Q: The target is a DUF5615 family PIN-like protein from Bacteroidota: MKILFDQNISFRLVNRVKDIFPLAHQVREVGIENFSDREIWLYAQKENYIIVTFDSDFYDFSVIWGQPPKIILIKSFNQTSDNIEGLLRKHLKTIHAFSEDEELACLEIIDRASKK

The starting binder is a nanobody, numbered sequentially along its chain: QVQLVESGGGLVQAGGSLRLSCAASGITFRRSTMAWYRQDPGKQRALVARILPIGMTKYDDSVKGRFTISRDNAKNTVHLQMNSLKPEDTAVYYCNAREEGSEEDYWGQGTQVTVSS

Backbone model:
Amino acid sequence: MKILFDQNISFRLVNRVKDIFPLAHQVREVGIENFSDREIWLYAQKENYIIVTFDSDFYDFSVIWGQPPKIILIKSFNQTSDNIEGLLRKHLKTIHAFSEDEELACLEIIDRASKK
Amino acid sequence: QVQLVESGGGLVQAGGSLRLSCAASGITFRRSTMAWYRQDPGKQRALVARILPIGMTKYDDSVKGRFTISRDNAKNTVHLQMNSLKPEDTAVYYCNAREEGSEEDYWGQGTQVTVSS
């Protein structure tokens, strides 16, 4: 599966998860950092990316327009690269199942440790 | 070694047209995002137009409808067709390239565009 990380997710995280997501890119690595959220959504649709983001605007797009693209929304107060890497690895099986699901447009990953 | 060579700049009257060209070597052109930037004296370079490998484009609002970016993957060239030129379009124009999966920007030498009123 191809993962597209939005601008708020660091290049360090993207490089560190290449072992589990070898086709992953951050929006700057595909030249769309100047694009609107809607244009990024359209790019991901055309290029068969799943968008990984902290931004609920992409969830709103999934409600309005559905999939493709699929959206993974991470909800965490601890957005350090170490913590987000841990969340992605912890939920890797769920992410793979989601990527193959024919109906679900959005997967929410909620960090319970930061939930208070 | 990446090289980007711009051409096609010059002096033109307001309302006229110019076509900028950029020849690229040392990159995988078909998988590179190509762009044109402009620089006014004492200012930072600003995006004018960008074209992705898949053909999607982005334009600065001030040039929409007047400028068209295009690419020729067979010749490793990117072009900027500049129509309905205004004196405000006067600047040095730079070709920019970024390969897919890279953060590195490559720049050409720049070409002067001067639009007389």

A: Every structure and effect on binding here is a computed prediction, not a measured result.

Q: Is the L52N mutant predicted to bind the target more strongly?

A: No, it is predicted to bind far more weakly. In the parent, CDR2 residue L52 rests against the target's G31, I32, F35 and Y43. With asparagine, no reliable bound arrangement emerges. A polar amide probably suits this largely hydrophobic patch poorly.

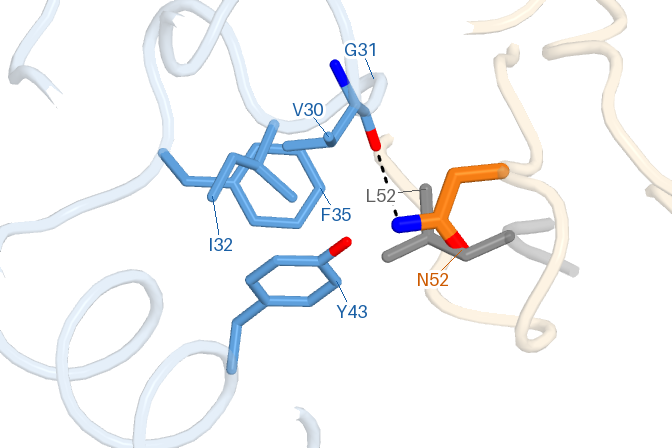
L52N near target V30, G31, I32, F35 and Y43, with the old side chain gray, the new one orange and target residues blue. In every panel, a dashed line is a polar contact in that particular model; the text counts only contacts that most of the models share.

Q: After L52Y and I54M together, how well does the nanobody bind?

A: Far less well than the parent, by prediction. Next to L52 in CDR2, I54 lies against the target's Y43 and E47, but the mutant cannot be placed with confidence. Tyrosine may crowd its patch, or flexible methionine may fit less snugly than isoleucine; the effects cannot be separated.

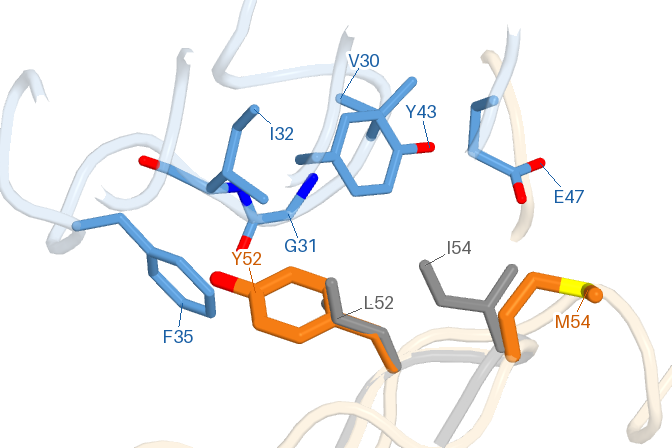
L52Y and I54M laid onto the parent's pose, with target V30, G31, I32, F35, Y43 and E47.

Q: Would S102R in CDR3 likely compromise the binder's hold?

A: Yes, the predicted hold weakens greatly. S102 only grazes the target's R28 and E29, yet the mutant has no convincing binding position. Repulsion from R28 is conceivable, but such light contacts do not explain the loss.

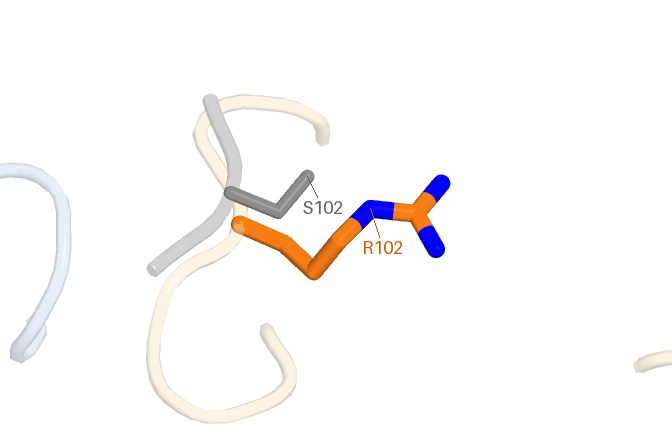
S102R, with no target residue close enough to be drawn.

Q: What do T33F and I54T together do to affinity?

A: They reduce predicted affinity sharply. The parent's T33, in CDR1, brushes the target's V30 and G31, while I54 meets Y43 and E47. The mutant's placement is uncertain. The ring could be too bulky, or the smaller, polar threonine could give up useful packing.

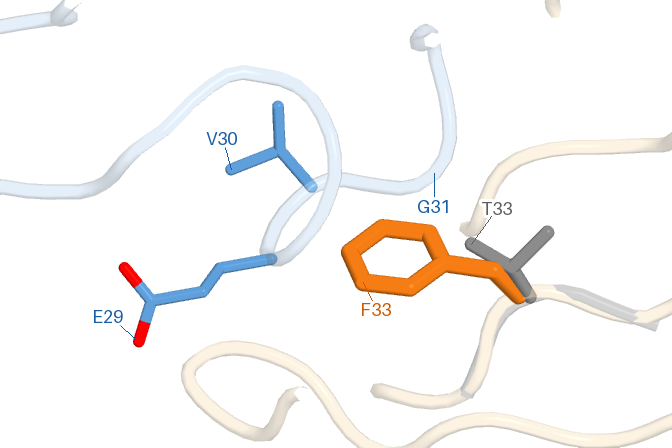
T33F beside target E29, V30 and G31.

Q: Could M56W with K58M boost binding?

A: No, the pair is expected to reduce it greatly. In CDR2, M56 lies on the target's F35 and Y43, while K58 touches F35 and forms a salt bridge with E39. No dependable complex is predicted for the mutant. Methionine cannot keep that charge pair, and tryptophan may be too large, so either could be responsible.

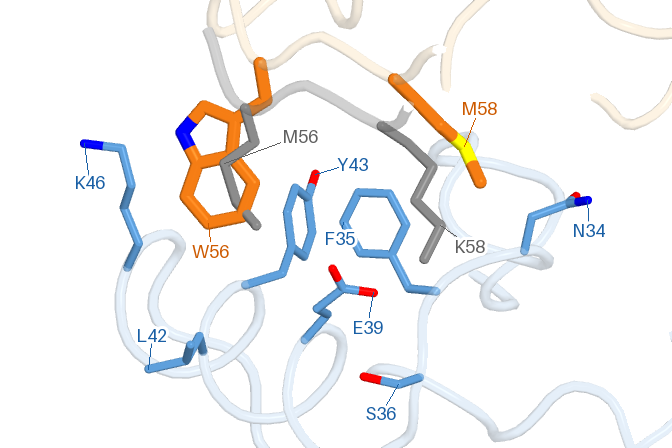
M56W and K58M with target N34, F35, S36, E39, L42, Y43 and K46.

Q: Is the mutant with L52I and G101F predicted to bind more strongly?

A: Yes, it is predicted to, and it becomes the parent. The binder's I52 keeps leucine's contacts with the target's G31, I32 and Y43 but loses F35. In CDR3, F101 retains glycine's backbone hydrogen bond to target E29 and adds packing against H25 and V30. Covering more surface plausibly helps, though this mutant alone cannot assign credit to either swap.

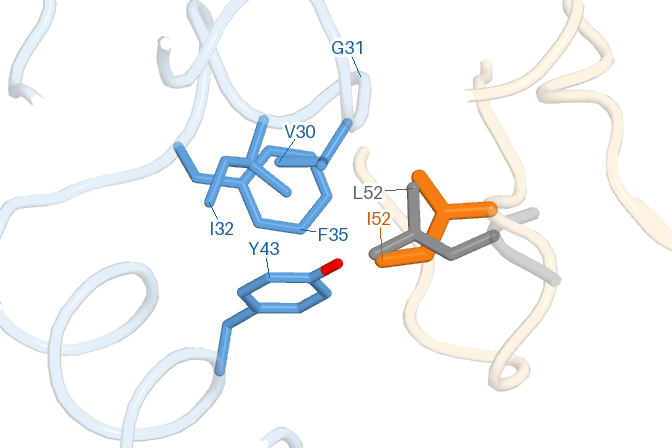
L52I among target V30, G31, I32, F35 and Y43.

Q: After D105N in CDR3, how well does it bind?

A: It is expected to bind about as well as before, so the parent stays. D105 forms a salt bridge with the target's R28, whereas neutral asparagine makes no lasting contact. The binder's R50 and R98 also lose hydrogen bonds to the target backbone at G31 and R28, respectively. In exchange, R98 no longer sits close to R28's like charge, and F101 gains contact with target E29. The bridge seems dispensable, or its loss is offset.

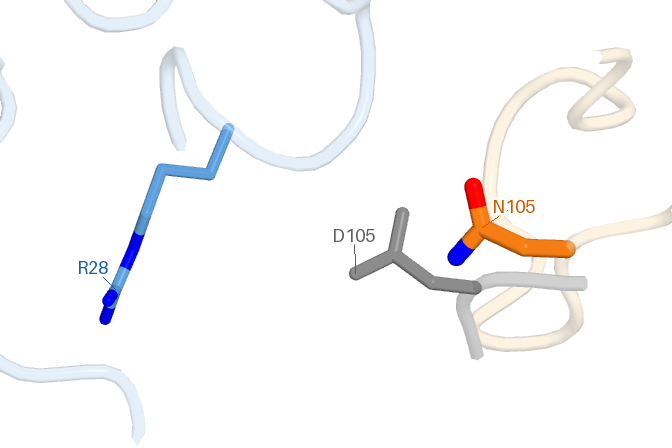
D105N and target R28.

Q: Would I54F likely compromise the hold?

A: Yes, the modelled hold suffers severely. In this parent, I54 nestles against Y43, K46 and E47 on a target helix, while the mutant finds no trustworthy fit. Phenylalanine is hydrophobic too, so size and shape probably matter here.

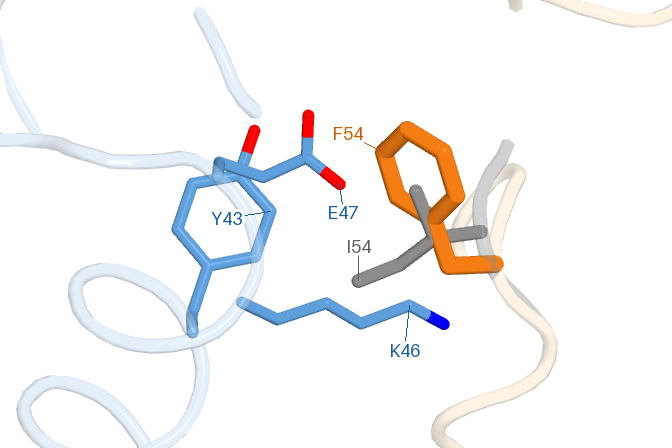
I54F against target Y43, K46 and E47.

Q: What does E100R in CDR3 do to affinity?

A: It is predicted to reduce it greatly. Both glutamate and arginine merely skim the target's E29, so the opposite charges yield no salt bridge. The binder's R50 loses its hydrogen bond to the backbone of target G31, but that also happens with D105N at no net cost. The contacts leave this drop unexplained.

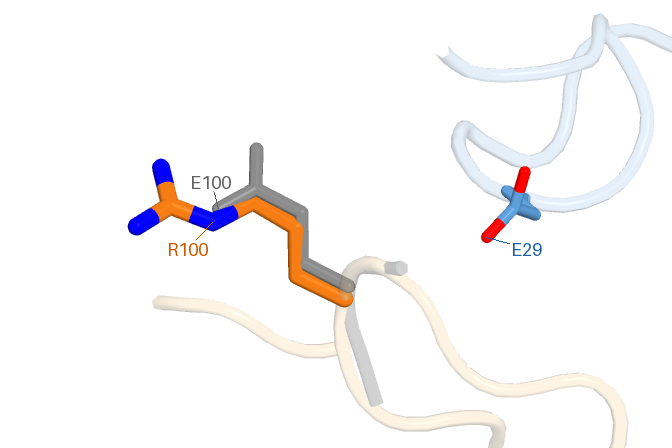
E100R near target E29.

Q: Could D105P boost binding?

A: No, it is expected to reduce it. Proline gives up the salt bridge to target R28, and the binder's R50 loses its bond to G31, although R98 escapes R28's nearby charge. Asparagine shares those changes without harm, so proline's constraint on the CDR3 backbone is a likelier cause.

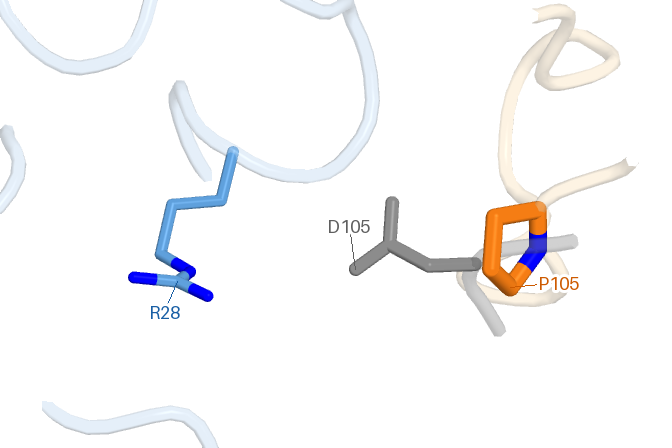
D105P and target R28.

Q: Is the mutant with R50Y and M56R predicted to bind more strongly?

A: No, its predicted binding is far weaker. In CDR2, R50 forms a salt bridge with the target's E33 and hydrogen bonds with N34 and the G31 backbone. M56 covers target F35, E39 and Y43. How the mutant would sit is unresolved. Tyrosine cannot reproduce the charge pair, and arginine brings charge onto a partly aromatic surface; either may hurt.

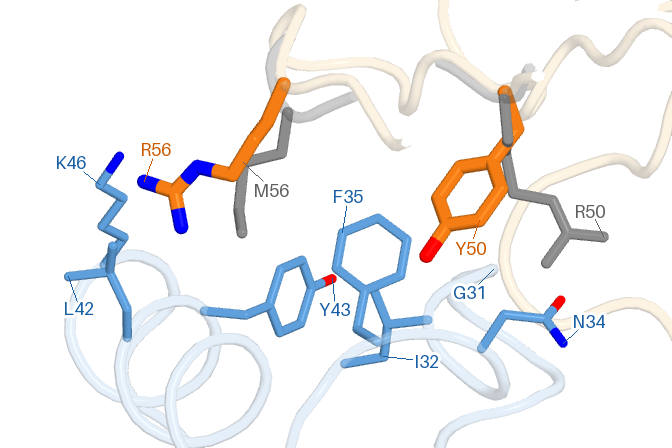
R50Y and M56R laid onto the parent's pose, with target G31, I32, N34, F35, L42, Y43 and K46.

Q: After D105W, how well does it bind?

A: About as well as before, by prediction, and the swap is not kept. Tryptophan loses the bridge to target R28 and finds no steady partner. The binder's R98 sheds both its backbone hydrogen bond and its charge conflict with R28, while R50 gains a bond to the backbone of target E33. The large ring is presumably tolerated because it stays clear of the interface.

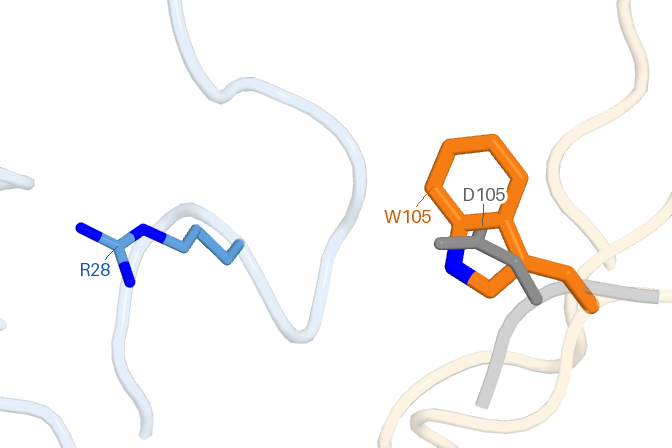
D105W and target R28.

Q: Would R50S with F101L likely compromise the hold?

A: Yes, the hold is expected to loosen. Serine loses R50's links to the target's G31, E33 and N34 and only brushes F35. L101 keeps the backbone bond to target E29 and the contact with H25, but no longer reaches V30. Both shorter side chains give something up, so the blame cannot be divided.

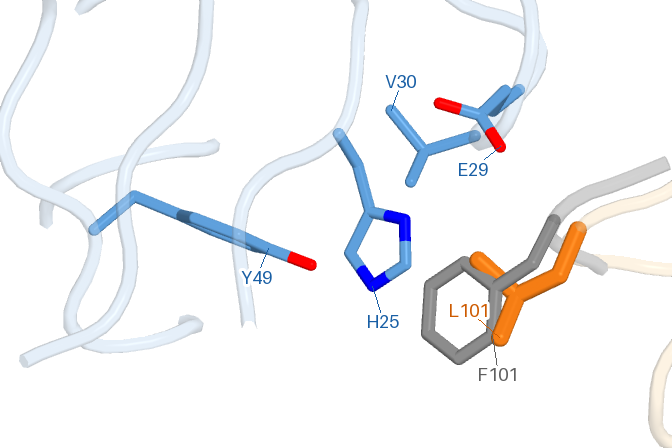
F101L with target H25, E29, V30 and Y49.

Q: What does D105E do to affinity?

A: It raises predicted affinity, and this mutant becomes the parent. Glutamate keeps the negative charge with a longer reach, yet it loses the salt bridge to target R28 and makes no persistent contact. The contacts do not account for the gain, though an effect on loop shape or longer-range attraction is possible.

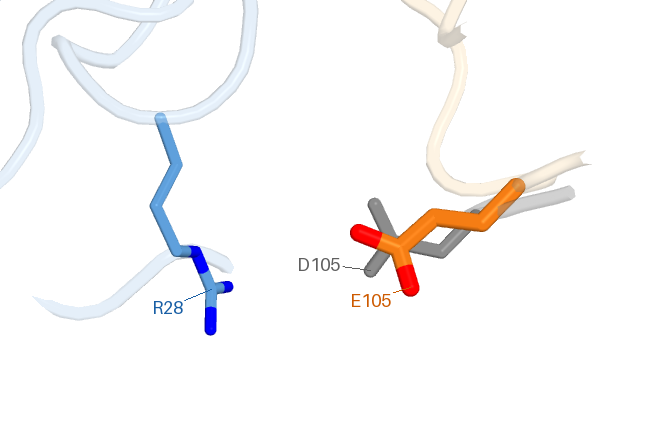
D105E and target R28.

Q: Could F101G, which restores the starting residue, boost binding?

A: No, it is predicted to reduce binding greatly. Glycine keeps the backbone bond to the target's E29 but loses the ring's packing against H25, E29 and V30. The binder's R50 gains a hydrogen bond to target N34, which evidently does not compensate. This single swap shows that F101 matters in this parent, probably by burying surface and perhaps by steadying the loop.

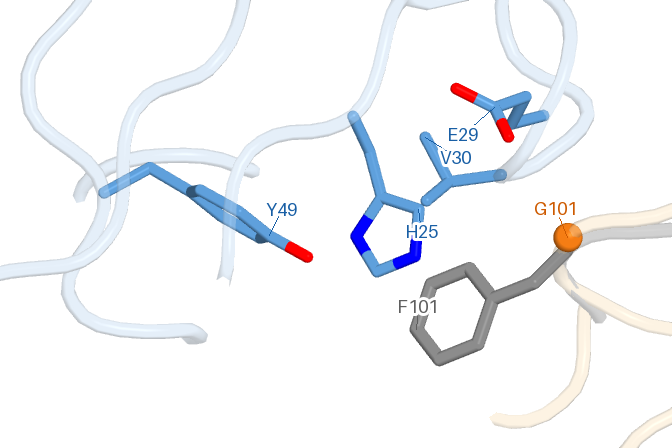
F101G with target H25, E29, V30 and Y49.

Q: Is the E100A mutant predicted to bind more strongly?

A: No, its computed binding is much weaker. The parent's E100 only lightly touches the target's E29, V30 and Y43, yet with alanine no clear binding mode remains. Since arginine also fares badly, glutamate may support CDR3's shape or the local charge balance, though the contacts cannot establish that.

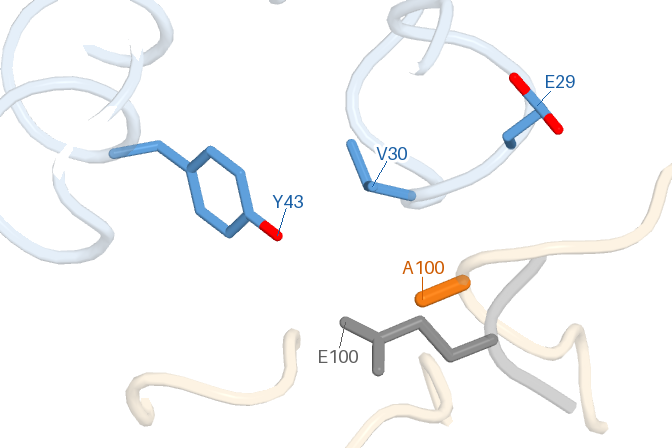
E100A near target E29, V30 and Y43.

Q: After R98Q in CDR3, how well does it bind?

A: It is expected to bind less well than before. R98 forms a salt bridge with the target's E33 and a hydrogen bond to the backbone of R28; glutamine keeps neither. That hydrogen bond also disappears with D105N and D105W without net harm, which suggests the charge pair matters more.

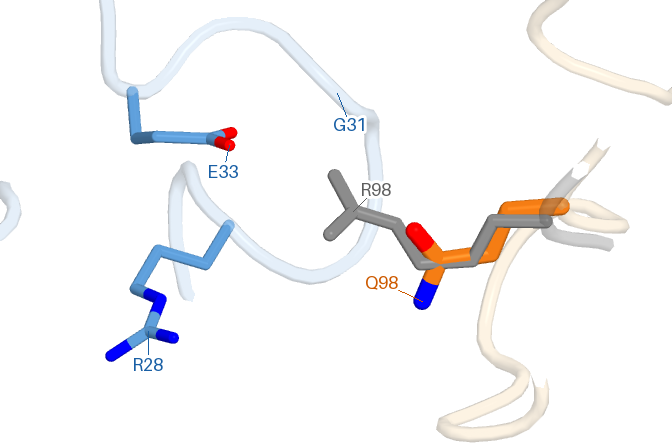
R98Q with target R28, G31 and E33.

Q: Would T33I likely compromise the hold?

A: Unlikely; the hold is predicted to tighten, and the swap is kept. Where threonine only grazes the target's V30 and G31, isoleucine sits firmly against both, and the binder's R50 gains a hydrogen bond to target N34. Isoleucine retains threonine's branching while replacing the hydroxyl with a larger nonpolar group, which plausibly fills the gap.

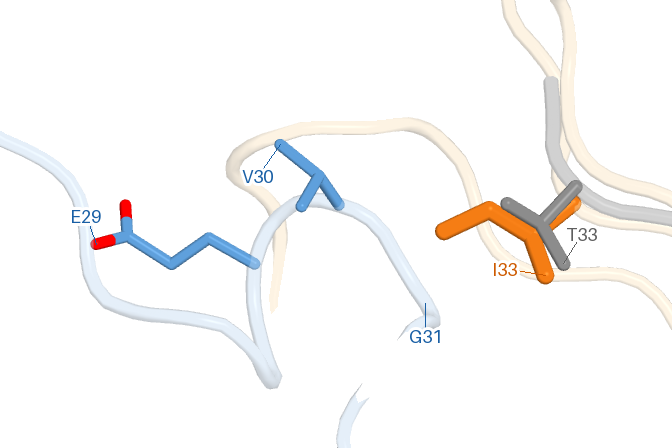
T33I beside target E29, V30 and G31.

Q: Which design is best overall?

A: The one carrying T33I, L52I, G101F and D105E. It has a confidently modelled interface and is predicted to bind far better than the start.

Its sequence is: QVQLVESGGGLVQAGGSLRLSCAASGITFRRSIMAWYRQDPGKQRALVARIIPIGMTKYDDSVKGRFTISRDNAKNTVHLQMNSLKPEDTAVYYCNAREEFSEEEYWGQGTQVTVSS

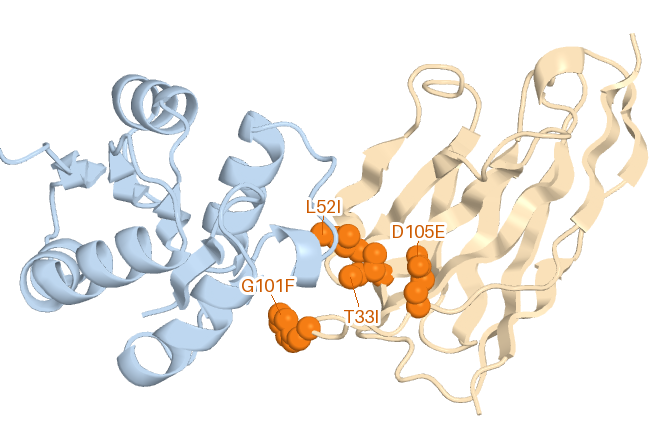
The whole final complex, with the target pale blue, the binder pale orange and side chains that differ from the start as orange spheres.

Q: What does this target want from a binder?

A: The predictions favor closely fitting hydrophobic side chains. The binder's I33 covers target V30 and G31, I52 meets G31, I32 and Y43, and I54 and M56 lie along the helix around Y43, with M56 also reaching F35. At binder position 101, they favor an aromatic ring against target H25 and V30, alongside the backbone bond to E29.

They also favor positive side chains facing the target's glutamates: R50 and R98 for E33, and K58 for E39, although R50 and K58 are changed only in double mutants. On the binder's CDR3, glutamate is preferred at 100 and 105 for reasons the contacts do not reveal, and a salt bridge to target R28 appears unnecessary.

The swaps to avoid, by these predictions, are asparagine at binder position 52, phenylalanine at 54, glycine at 101, arginine at 102, proline at 105, and those that remove the charge of R98 or E100.